# Redesigning a minibinder against a Rieske protein

The target is a Rieske (2Fe-2S) protein from Bacteroidota, or possibly one domain of it.

Target sequence: MNRKKFIRSCGLACAGLIGTLPVMHSCTSSRLIPGTISGDELIIPLTAFETRNGNTVYQKKYIVVENERLKYPICIYRISEVEYSALWMRCTHQGTELQVFGERLQCPAHGSEFSRNGEVHEGPASEPLRTFQYRISGNNIHLSLKAI

Starting binder sequence: DITIMLAFALAEAAEDRDKAAIEAYLPPFLHYLTQFIESVESESHRARLQELMRELIKNANENDYEGFGETLRKIFKLVRKLQQ

Structure prediction before any mutation:
Amino acid sequence: MNRKKFIRSCGLACAGLIGTLPVMHSCTSSRLIPGTISGDELIIPLTAFETRNGNTVYQKKYIVVENERLKYPICIYRISEVEYSALWMRCTHQGTELQVFGERLQCPAHGSEFSRNGEVHEGPASEPLRTFQYRISGNNIHLSLKAI
Amino acid sequence: DITIMLAFALAEAAEDRDKAAIEAYLPPFLHYLTQFIESVESESHRARLQELMRELIKNANENDYEGFGETLRKIFKLVRKLQQ
């Protein structure tokens, strides 16, 4: 496990619990999804938002997508069945990688917070997060990685 | 840090409205949070964390997932501030 991937996984429930508690099996979050890059698009299956509890399938409110070619992960919030928000997890204050905590993206360096549409909720950051345009095609969401 | 890790697990569970996960992770979270509170030098910060902890338990008992998530966020921010 590389250090960057380990930090993200541990930020989602993994650090320091090797062999001791039931929570250890949750070290690999179901929300951390490898995305596929094809041309200028990042492609994620919509089933990445599904989670099972017995015979019932529930929809996650967000996923975190990573790929080796991306310096920062992308958080994709599922706002509704037809509306998504895809956010570059780079704090606009000093470029620290953000952490997802519910409907907020939080910067561990100086406490900036961003809403699920990327707007600044709490400083010191003063600029919104980079967002990604997307399209739904078949059973996939396609994020445009073109510079905006 | 076990307290922080359990906070992330609970935040995820609250967003998913996963009562079973909350019931599994809340008791150990409260245990480690109580230990953390005992280590905090500021009496006012200890009192605030104890108040938030009571509110979190109330949110769980009432199945108030939105309230639970918001209360947990307040706890998380204060714990992180005090760990610096």
């Amino acid at each position: 496990m590389n250090r960057k991937k380990f930090i993200r996984s541990c930020g989602l429930a993994c650090a320091g619990l090797i062999g001791t508690l039931p929570v250890m099996h949750s070290c690999t979050s179901s929300r951390l999804i490898p995305g596929t890059i094809s041309g200028d698009e990042l492609i994620i299956p919509l089933t990445a938002f599904e989670t099972r509890n017995g015979n019932t399938v529930y929809q996650k409110k967000y996923i975190v997508v990573e790929n080796e070619r991306l310096k920062y992960p992308i958080c994709i919030y599922r706002i509704s069945e037809v509306e998504y928000s895809a956010l570059w997890m780079r704090c606009t204050h000093q470029g620290t990688e953000l952490q997802v905590f519910g409907e907020r993206l939080q910067c561990p360096a100086h406490g900036s917070e961003f809403s699920r549409n990327g707007e600044v909720h709490e400083g010191p950051a003063s600029e919104p997060l980079r967002t990604f345009q997307y399209r739904i095609s078949g059973n996939n969401i396609h994020l445009s990685l073109k510079a905006i | 840090d076990i307290t922080i890790m359990l906070a992330f697990a609970l935040a995820e569970a609250a967003e998913d409205r996963d009562k079973a996960a909350i019931e599994a992770y809340l008791p150990p979270f409260l245990h480690y949070l109580t230990q953390f509170i005992e280590s905090v030098e500021s009496e006012s910060h200890r009192a605030r964390l104890q108040e938030l902890m009571r509110e979190l338990i109330k949110n769980a008992n009432e199945n108030d997932y939105e309230g639970f998530g918001e209360t947990l966020r307040k706890i998380f921010k204060l714990v992180r501030k005090l760990q610096q």

All structures and outcomes here are computed predictions, and none has been tested experimentally.

1. The first step is E15T. In helix 1 of the binder, Glu15 rests against the target's Gly102, close to the like-charged Glu103. Introducing E15T is predicted to leave binding about the same, so the starting design stays. The binder shifts, bringing Thr15 against target Lys61 and its Tyr25 against target Met24, while its Glu12 loses a hydrogen bond to target Ser29. Any relief from charge repulsion may be offset by that loss.

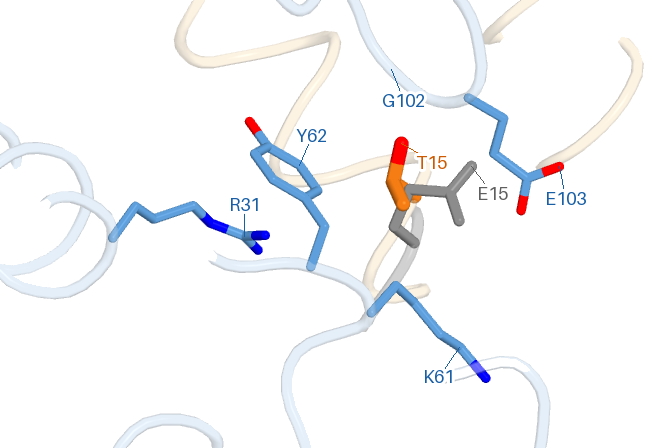
E15T, with the old side chain in gray, the new one in orange, and target residues including Lys61, Gly102 and Glu103 in blue. These views use one predicted model apiece and draw its polar contacts as dashes; the text follows the consensus of the predictions, so the two can differ.

2. Next come I2V and A11W, both in helix 1, where Ile2 touches target Leu17 and Ala11 lies against target Phe101. The predicted verdict is that the pair destabilizes binding, and it is dropped. The binder can no longer be placed reliably on the target. Tryptophan may be too large for the space beside Phe101, although its effect cannot be separated from that of I2V.

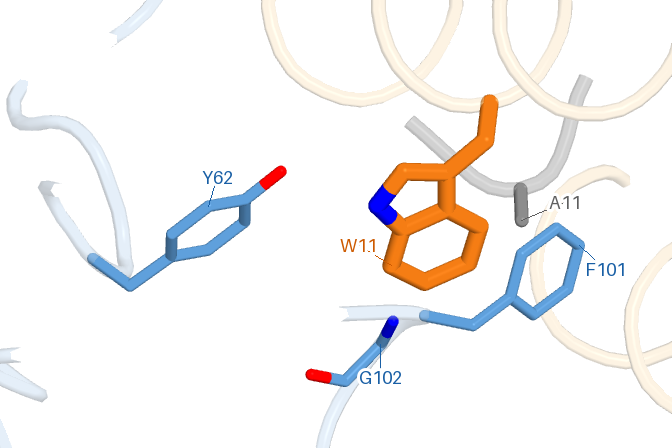
A11W beside target Tyr62, Phe101 and Gly102.

3. F76W enlarges a ring in binder helix 4 that sits against target Phe101 and Gln106. If it is introduced, binding is expected to weaken, so Phe76 stays. No dependable bound structure emerges, but a plausible reading is that the double ring fits poorly where a single ring lay.

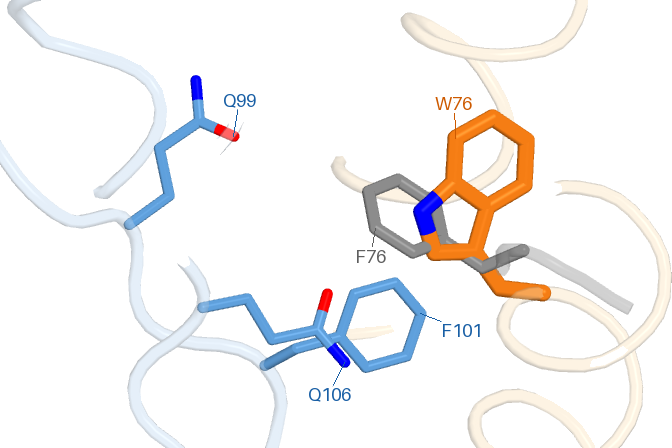
F76W with target Gln99, Phe101 and Gln106.

4. F8T replaces the helix 1 phenylalanine that contacts target Gln99 and Phe101. Placed in the best design so far, it shifts predicted binding unfavorably and is discarded. The binder's position becomes uncertain. Threonine is short, branched and a relatively poor helix former, and it probably cannot cover the surface the ring did.

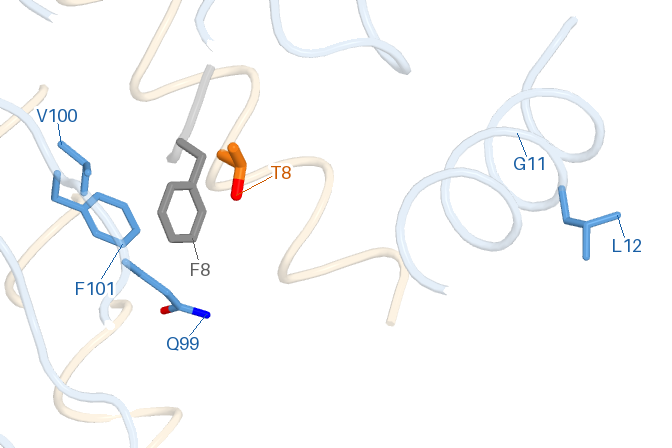
F8T near target Gln99, Val100 and Phe101.

5. R73Y changes a helix 4 arginine that leans on target Phe101 and forms a salt bridge with target Glu113, while lying near the target's positive Arg104. Introducing it is predicted to raise binding greatly, and this becomes the best design so far. Tyr73 lies against both Phe101 and Arg104 and hydrogen bonds to Glu113. As the binder resettles, its Phe8 also reaches target Gln106. Tyrosine seems to suit all three neighbors: it offers a ring to the phenylalanine, an uncharged face to the arginine and a hydroxyl to the glutamate.

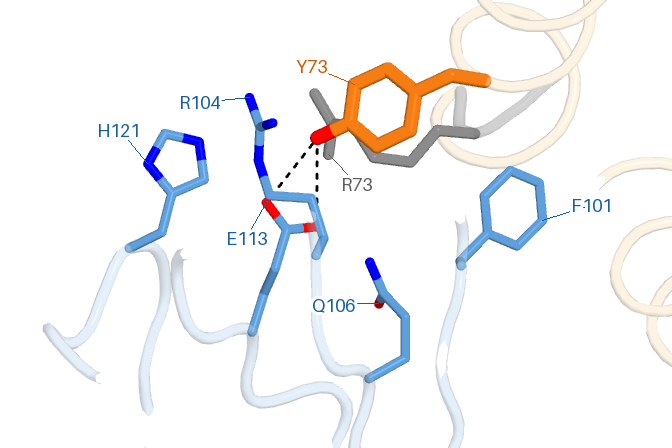
R73Y among target Phe101, Arg104 and Glu113.

6. This step combines I2W and E15R. In the Tyr73 design, binder Ile2 has no consistent partner, while Glu15 forms a salt bridge with target Lys61 and touches target Tyr62 and Gly102. The pair is computed to be neutral for binding and is not kept. Trp2 finds target Thr20. Arg15 contacts target Lys60 and Tyr62 and hydrogen bonds to the latter's backbone, but it sits near the positive charges of target Arg31 and Lys60. The new contacts may roughly pay for the poorer charge match.

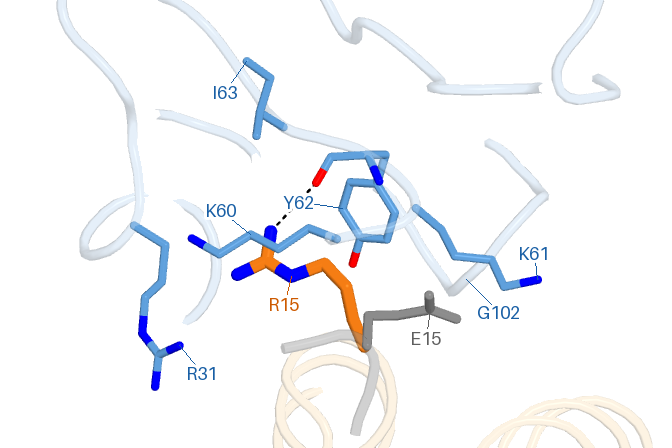
E15R with target Arg31, Lys60, Lys61 and Tyr62.

7. Y73W exchanges the binder tyrosine that touches target Phe101 and Arg104 and hydrogen bonds to Glu113. If tryptophan goes in, modelled binding weakens, so Tyr73 stays. Trp73 touches all three residues but makes no hydrogen bond to Glu113, and a new salt bridge from binder Glu70 to target Arg104 apparently does not compensate. This suggests that tyrosine's hydroxyl or its size matters, beyond its being aromatic.

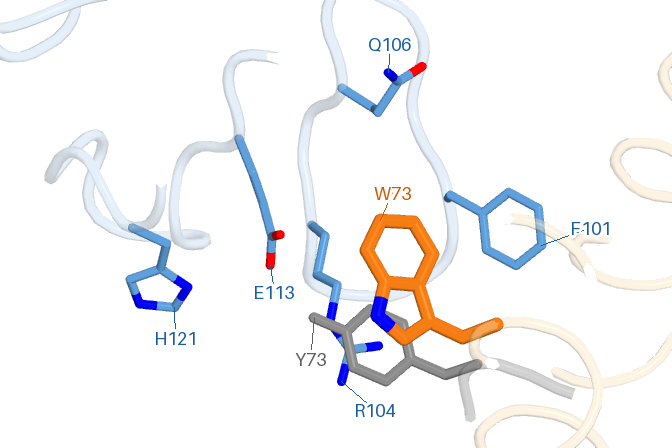
Y73W beside target Phe101, Arg104 and Glu113.

8. F76Y and R80G both fall in helix 4. Phe76 contacts target Phe101 and Gln106, whereas Arg80 only grazes target Gln106, Cys107, Pro108 and Gly111. Together they move predicted binding in the unfavorable direction, and neither is kept. Tyr76 retains the ring's partners, Gly80 makes no lasting contact, and binder Glu15 loses its salt bridge to target Lys61. The cost could come from accommodating a hydroxyl, from glycine loosening the helix, or from losing the arginine.

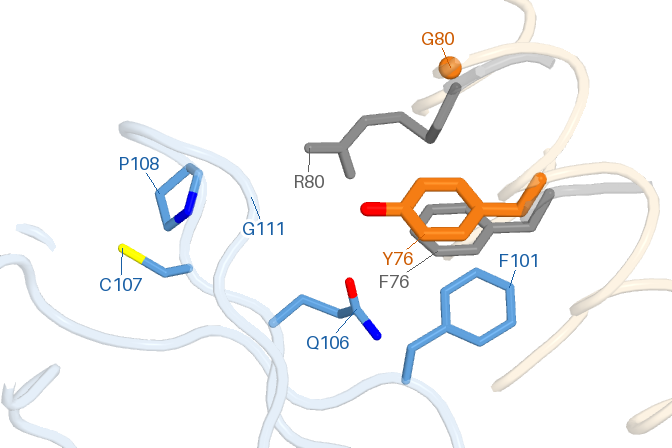
F76Y and R80G with target Phe101, Gln106, Cys107, Pro108 and Gly111.

9. A9G in helix 1 and A60R in helix 3 replace alanines that have no regular contact with the target. Introducing them is expected to leave binding essentially intact, and they are not carried forward. Neither new residue engages the target, which probably explains the tolerance. The binder does move, pairing its Glu70 with target Arg104 and its Arg80 with target Gln106, without evident benefit.

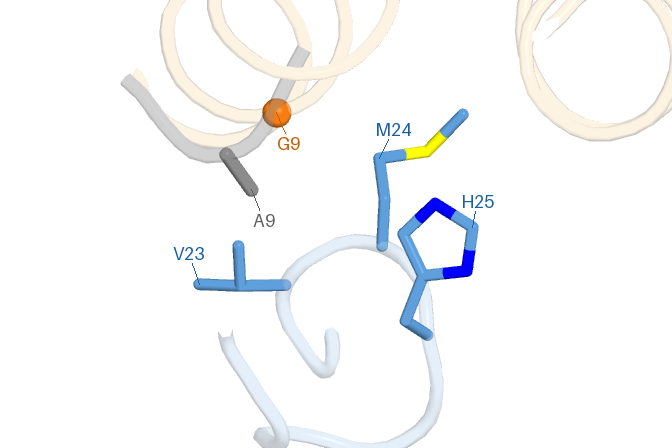
A9G with target Val23, Met24 and His25.

10. L6A and R80S shorten two binder side chains. Leu6 in helix 1 now has no stable target contact, and Arg80 brushes the target around Gln106 and Pro108. The prediction is strongly destabilizing for binding, and the pair is dropped. No reliable bound arrangement is found, and the sparse original contacts do not explain so large an effect. Arg80 was also removed in step 8, but it has company both times, so its role remains open.

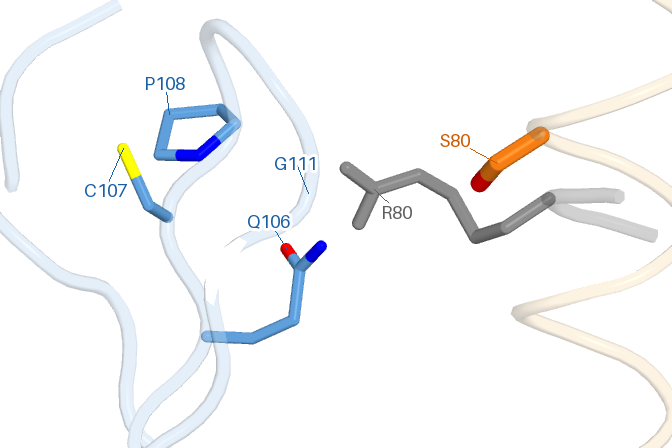
R80S near target Gln106, Cys107, Pro108 and Gly111.

11. L72A and F76L trim two helix 4 residues that meet target Phe101, with Phe76 also reaching target Gln106. If both are introduced, binding is predicted to weaken sharply, so the originals stay. Both smaller residues still touch Phe101, but Leu76 misses Gln106. Binder Ala7 comes away from Phe101 and binder Phe8 from target Val100 and Gln106, though binder Arg80 gains hydrogen bonds to target Gln99 and Gln106. The hydrophobic cluster probably loosens, and polar contacts at its edge seem a poor substitute.

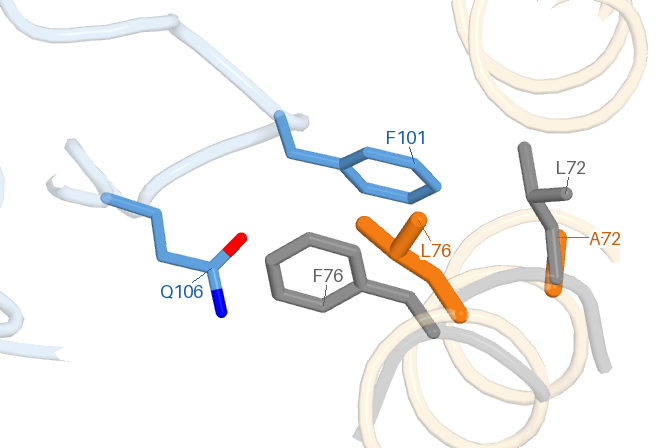
L72A and F76L beside target Phe101 and Gln106.

12. F8M alters the binder ring that now spans target Gln99, Val100, Phe101 and Gln106. In the best design so far, it shifts computed binding unfavorably and is set aside. Met8 keeps only Gln99 and Phe101, while binder Ala7 leaves Phe101 and binder Glu15 leaves target Gly102. Hydrophobicity alone appears insufficient, perhaps because a flexible chain cannot reproduce the ring's broad, flat face.

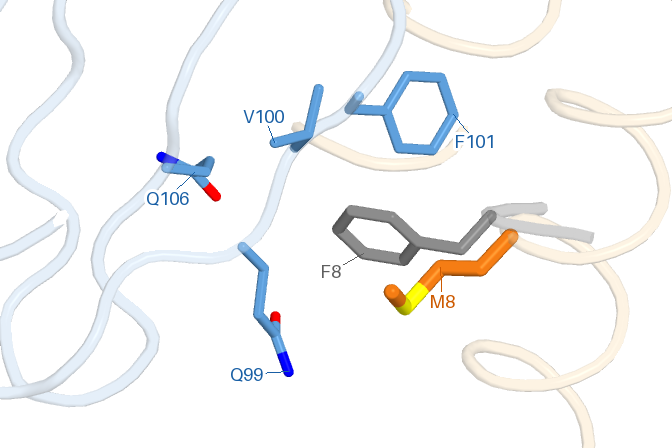
F8M with target Gln99, Val100, Phe101 and Gln106.

13. M5A and E15D are both in helix 1. Met5 has no persistent target partner at this stage, and Glu15 forms its salt bridge with target Lys61 while touching Tyr62 and Gly102. Introducing the pair is predicted to raise binding, and both changes join Tyr73 in the best design so far. Ala5 just skims target Leu12. Asp15 keeps the salt bridge and lies against Lys61 itself, giving up the other contacts. The shorter acid may hold the lysine more snugly, but removing the methionine could also contribute.

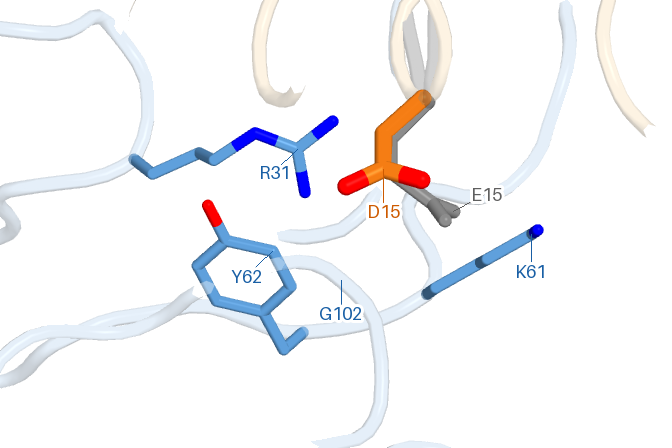
E15D with target Arg31, Lys61, Tyr62 and Gly102.

14. F76D puts an acid in place of the binder ring that contacts target Phe101 and Gln106. The computed verdict is a large loss of binding, and Phe76 is retained. There is no trustworthy complex to inspect. The change probably removes nonpolar surface and sets a charge beside Phe101, where shedding its water would be costly.

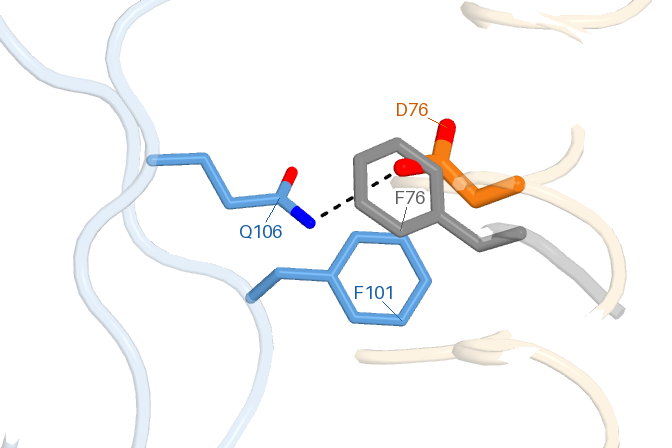
F76D beside target Phe101 and Gln106.

15. F8W and D16E enlarge two helix 1 residues. Phe8 covers target Gln99, Val100, Phe101 and Gln106, and Asp16 forms a salt bridge with target Arg31. With both in the binder, binding is expected to weaken greatly, so neither is kept. Trp8 loses Gln106, and Glu16 switches to target Lys60. Despite some new hydrogen bonds elsewhere, binder Ala7 leaves Phe101, Glu12 loses its hydrogen bond to target Ser29, and Asp15 loses its salt bridge to target Lys61. Either larger side chain could be pushing helix 1 out of place.

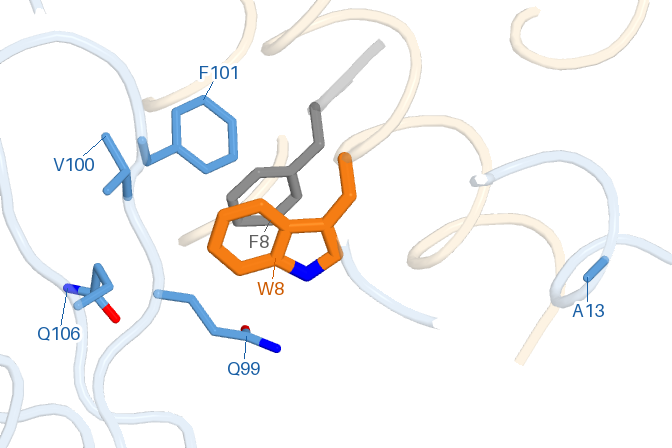
F8W among target Gln99, Val100, Phe101 and Gln106.

16. Y73N substitutes a small amide for the binder tyrosine that contacts target Phe101, Arg104 and Glu113. Placed in the best design so far, it shifts predicted binding steeply downward and is rejected. Asn73 touches only Phe101, and binder Asp15 loses its salt bridge to target Lys61. Asparagine can form hydrogen bonds, but it seems too short to reach Glu113 and has no ring to offer Arg104.

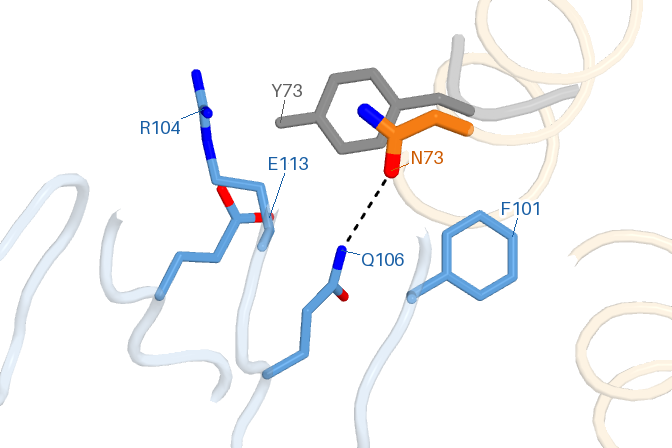
Y73N with target Phe101, Arg104, Gln106 and Glu113.

The best design overall comes from step 13. It carries M5A, E15D and R73Y, has a confidently modelled interface, and is predicted to bind far better than the starting design.

Final binder sequence: DITIALAFALAEAADDRDKAAIEAYLPPFLHYLTQFIESVESESHRARLQELMRELIKNANENDYEGFGETLYKIFKLVRKLQQ

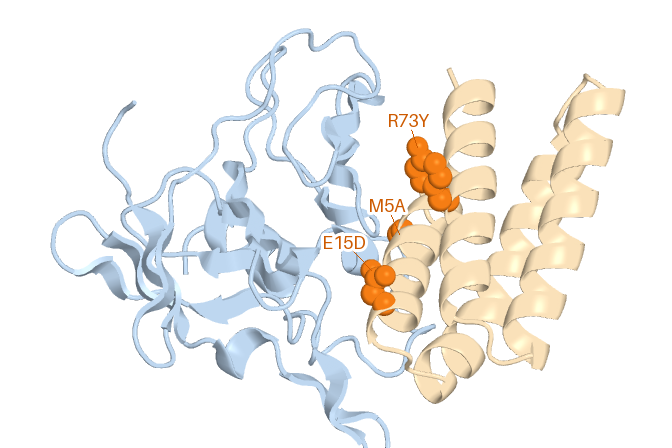
The whole final complex, with the target in pale blue, the binder in pale orange and the side chains that differ from the start as orange spheres.

The predictions favor a binder that closely surrounds target Phe101, using Ala7, Phe8 and Ala11 from helix 1 and Leu72, Tyr73 and Phe76 from helix 4. Phenylalanine is preferred at binder positions 8 and 76, where every design with a replacement fares worse. Position 73 favors tyrosine over arginine, tryptophan and asparagine, probably because it both lies against target Arg104 and hydrogen bonds to target Glu113. A small residue at 11 and leucine at 72 look sensible, though each was changed only as part of a pair.

Around that core, the favored design matches the target's charges. Binder Asp15 and Asp16 pair with target Lys61 and Arg31, respectively, and binder Lys77 with target Glu113 and Glu122, while binder Glu12 hydrogen bonds to target Ser29. Position 15 is fairly tolerant, with aspartate appearing in the best combination. The predictions argue against enlarging, shrinking or charging the core side chains, and for caution in removing binder Leu6 or Arg80, however little they appear to touch.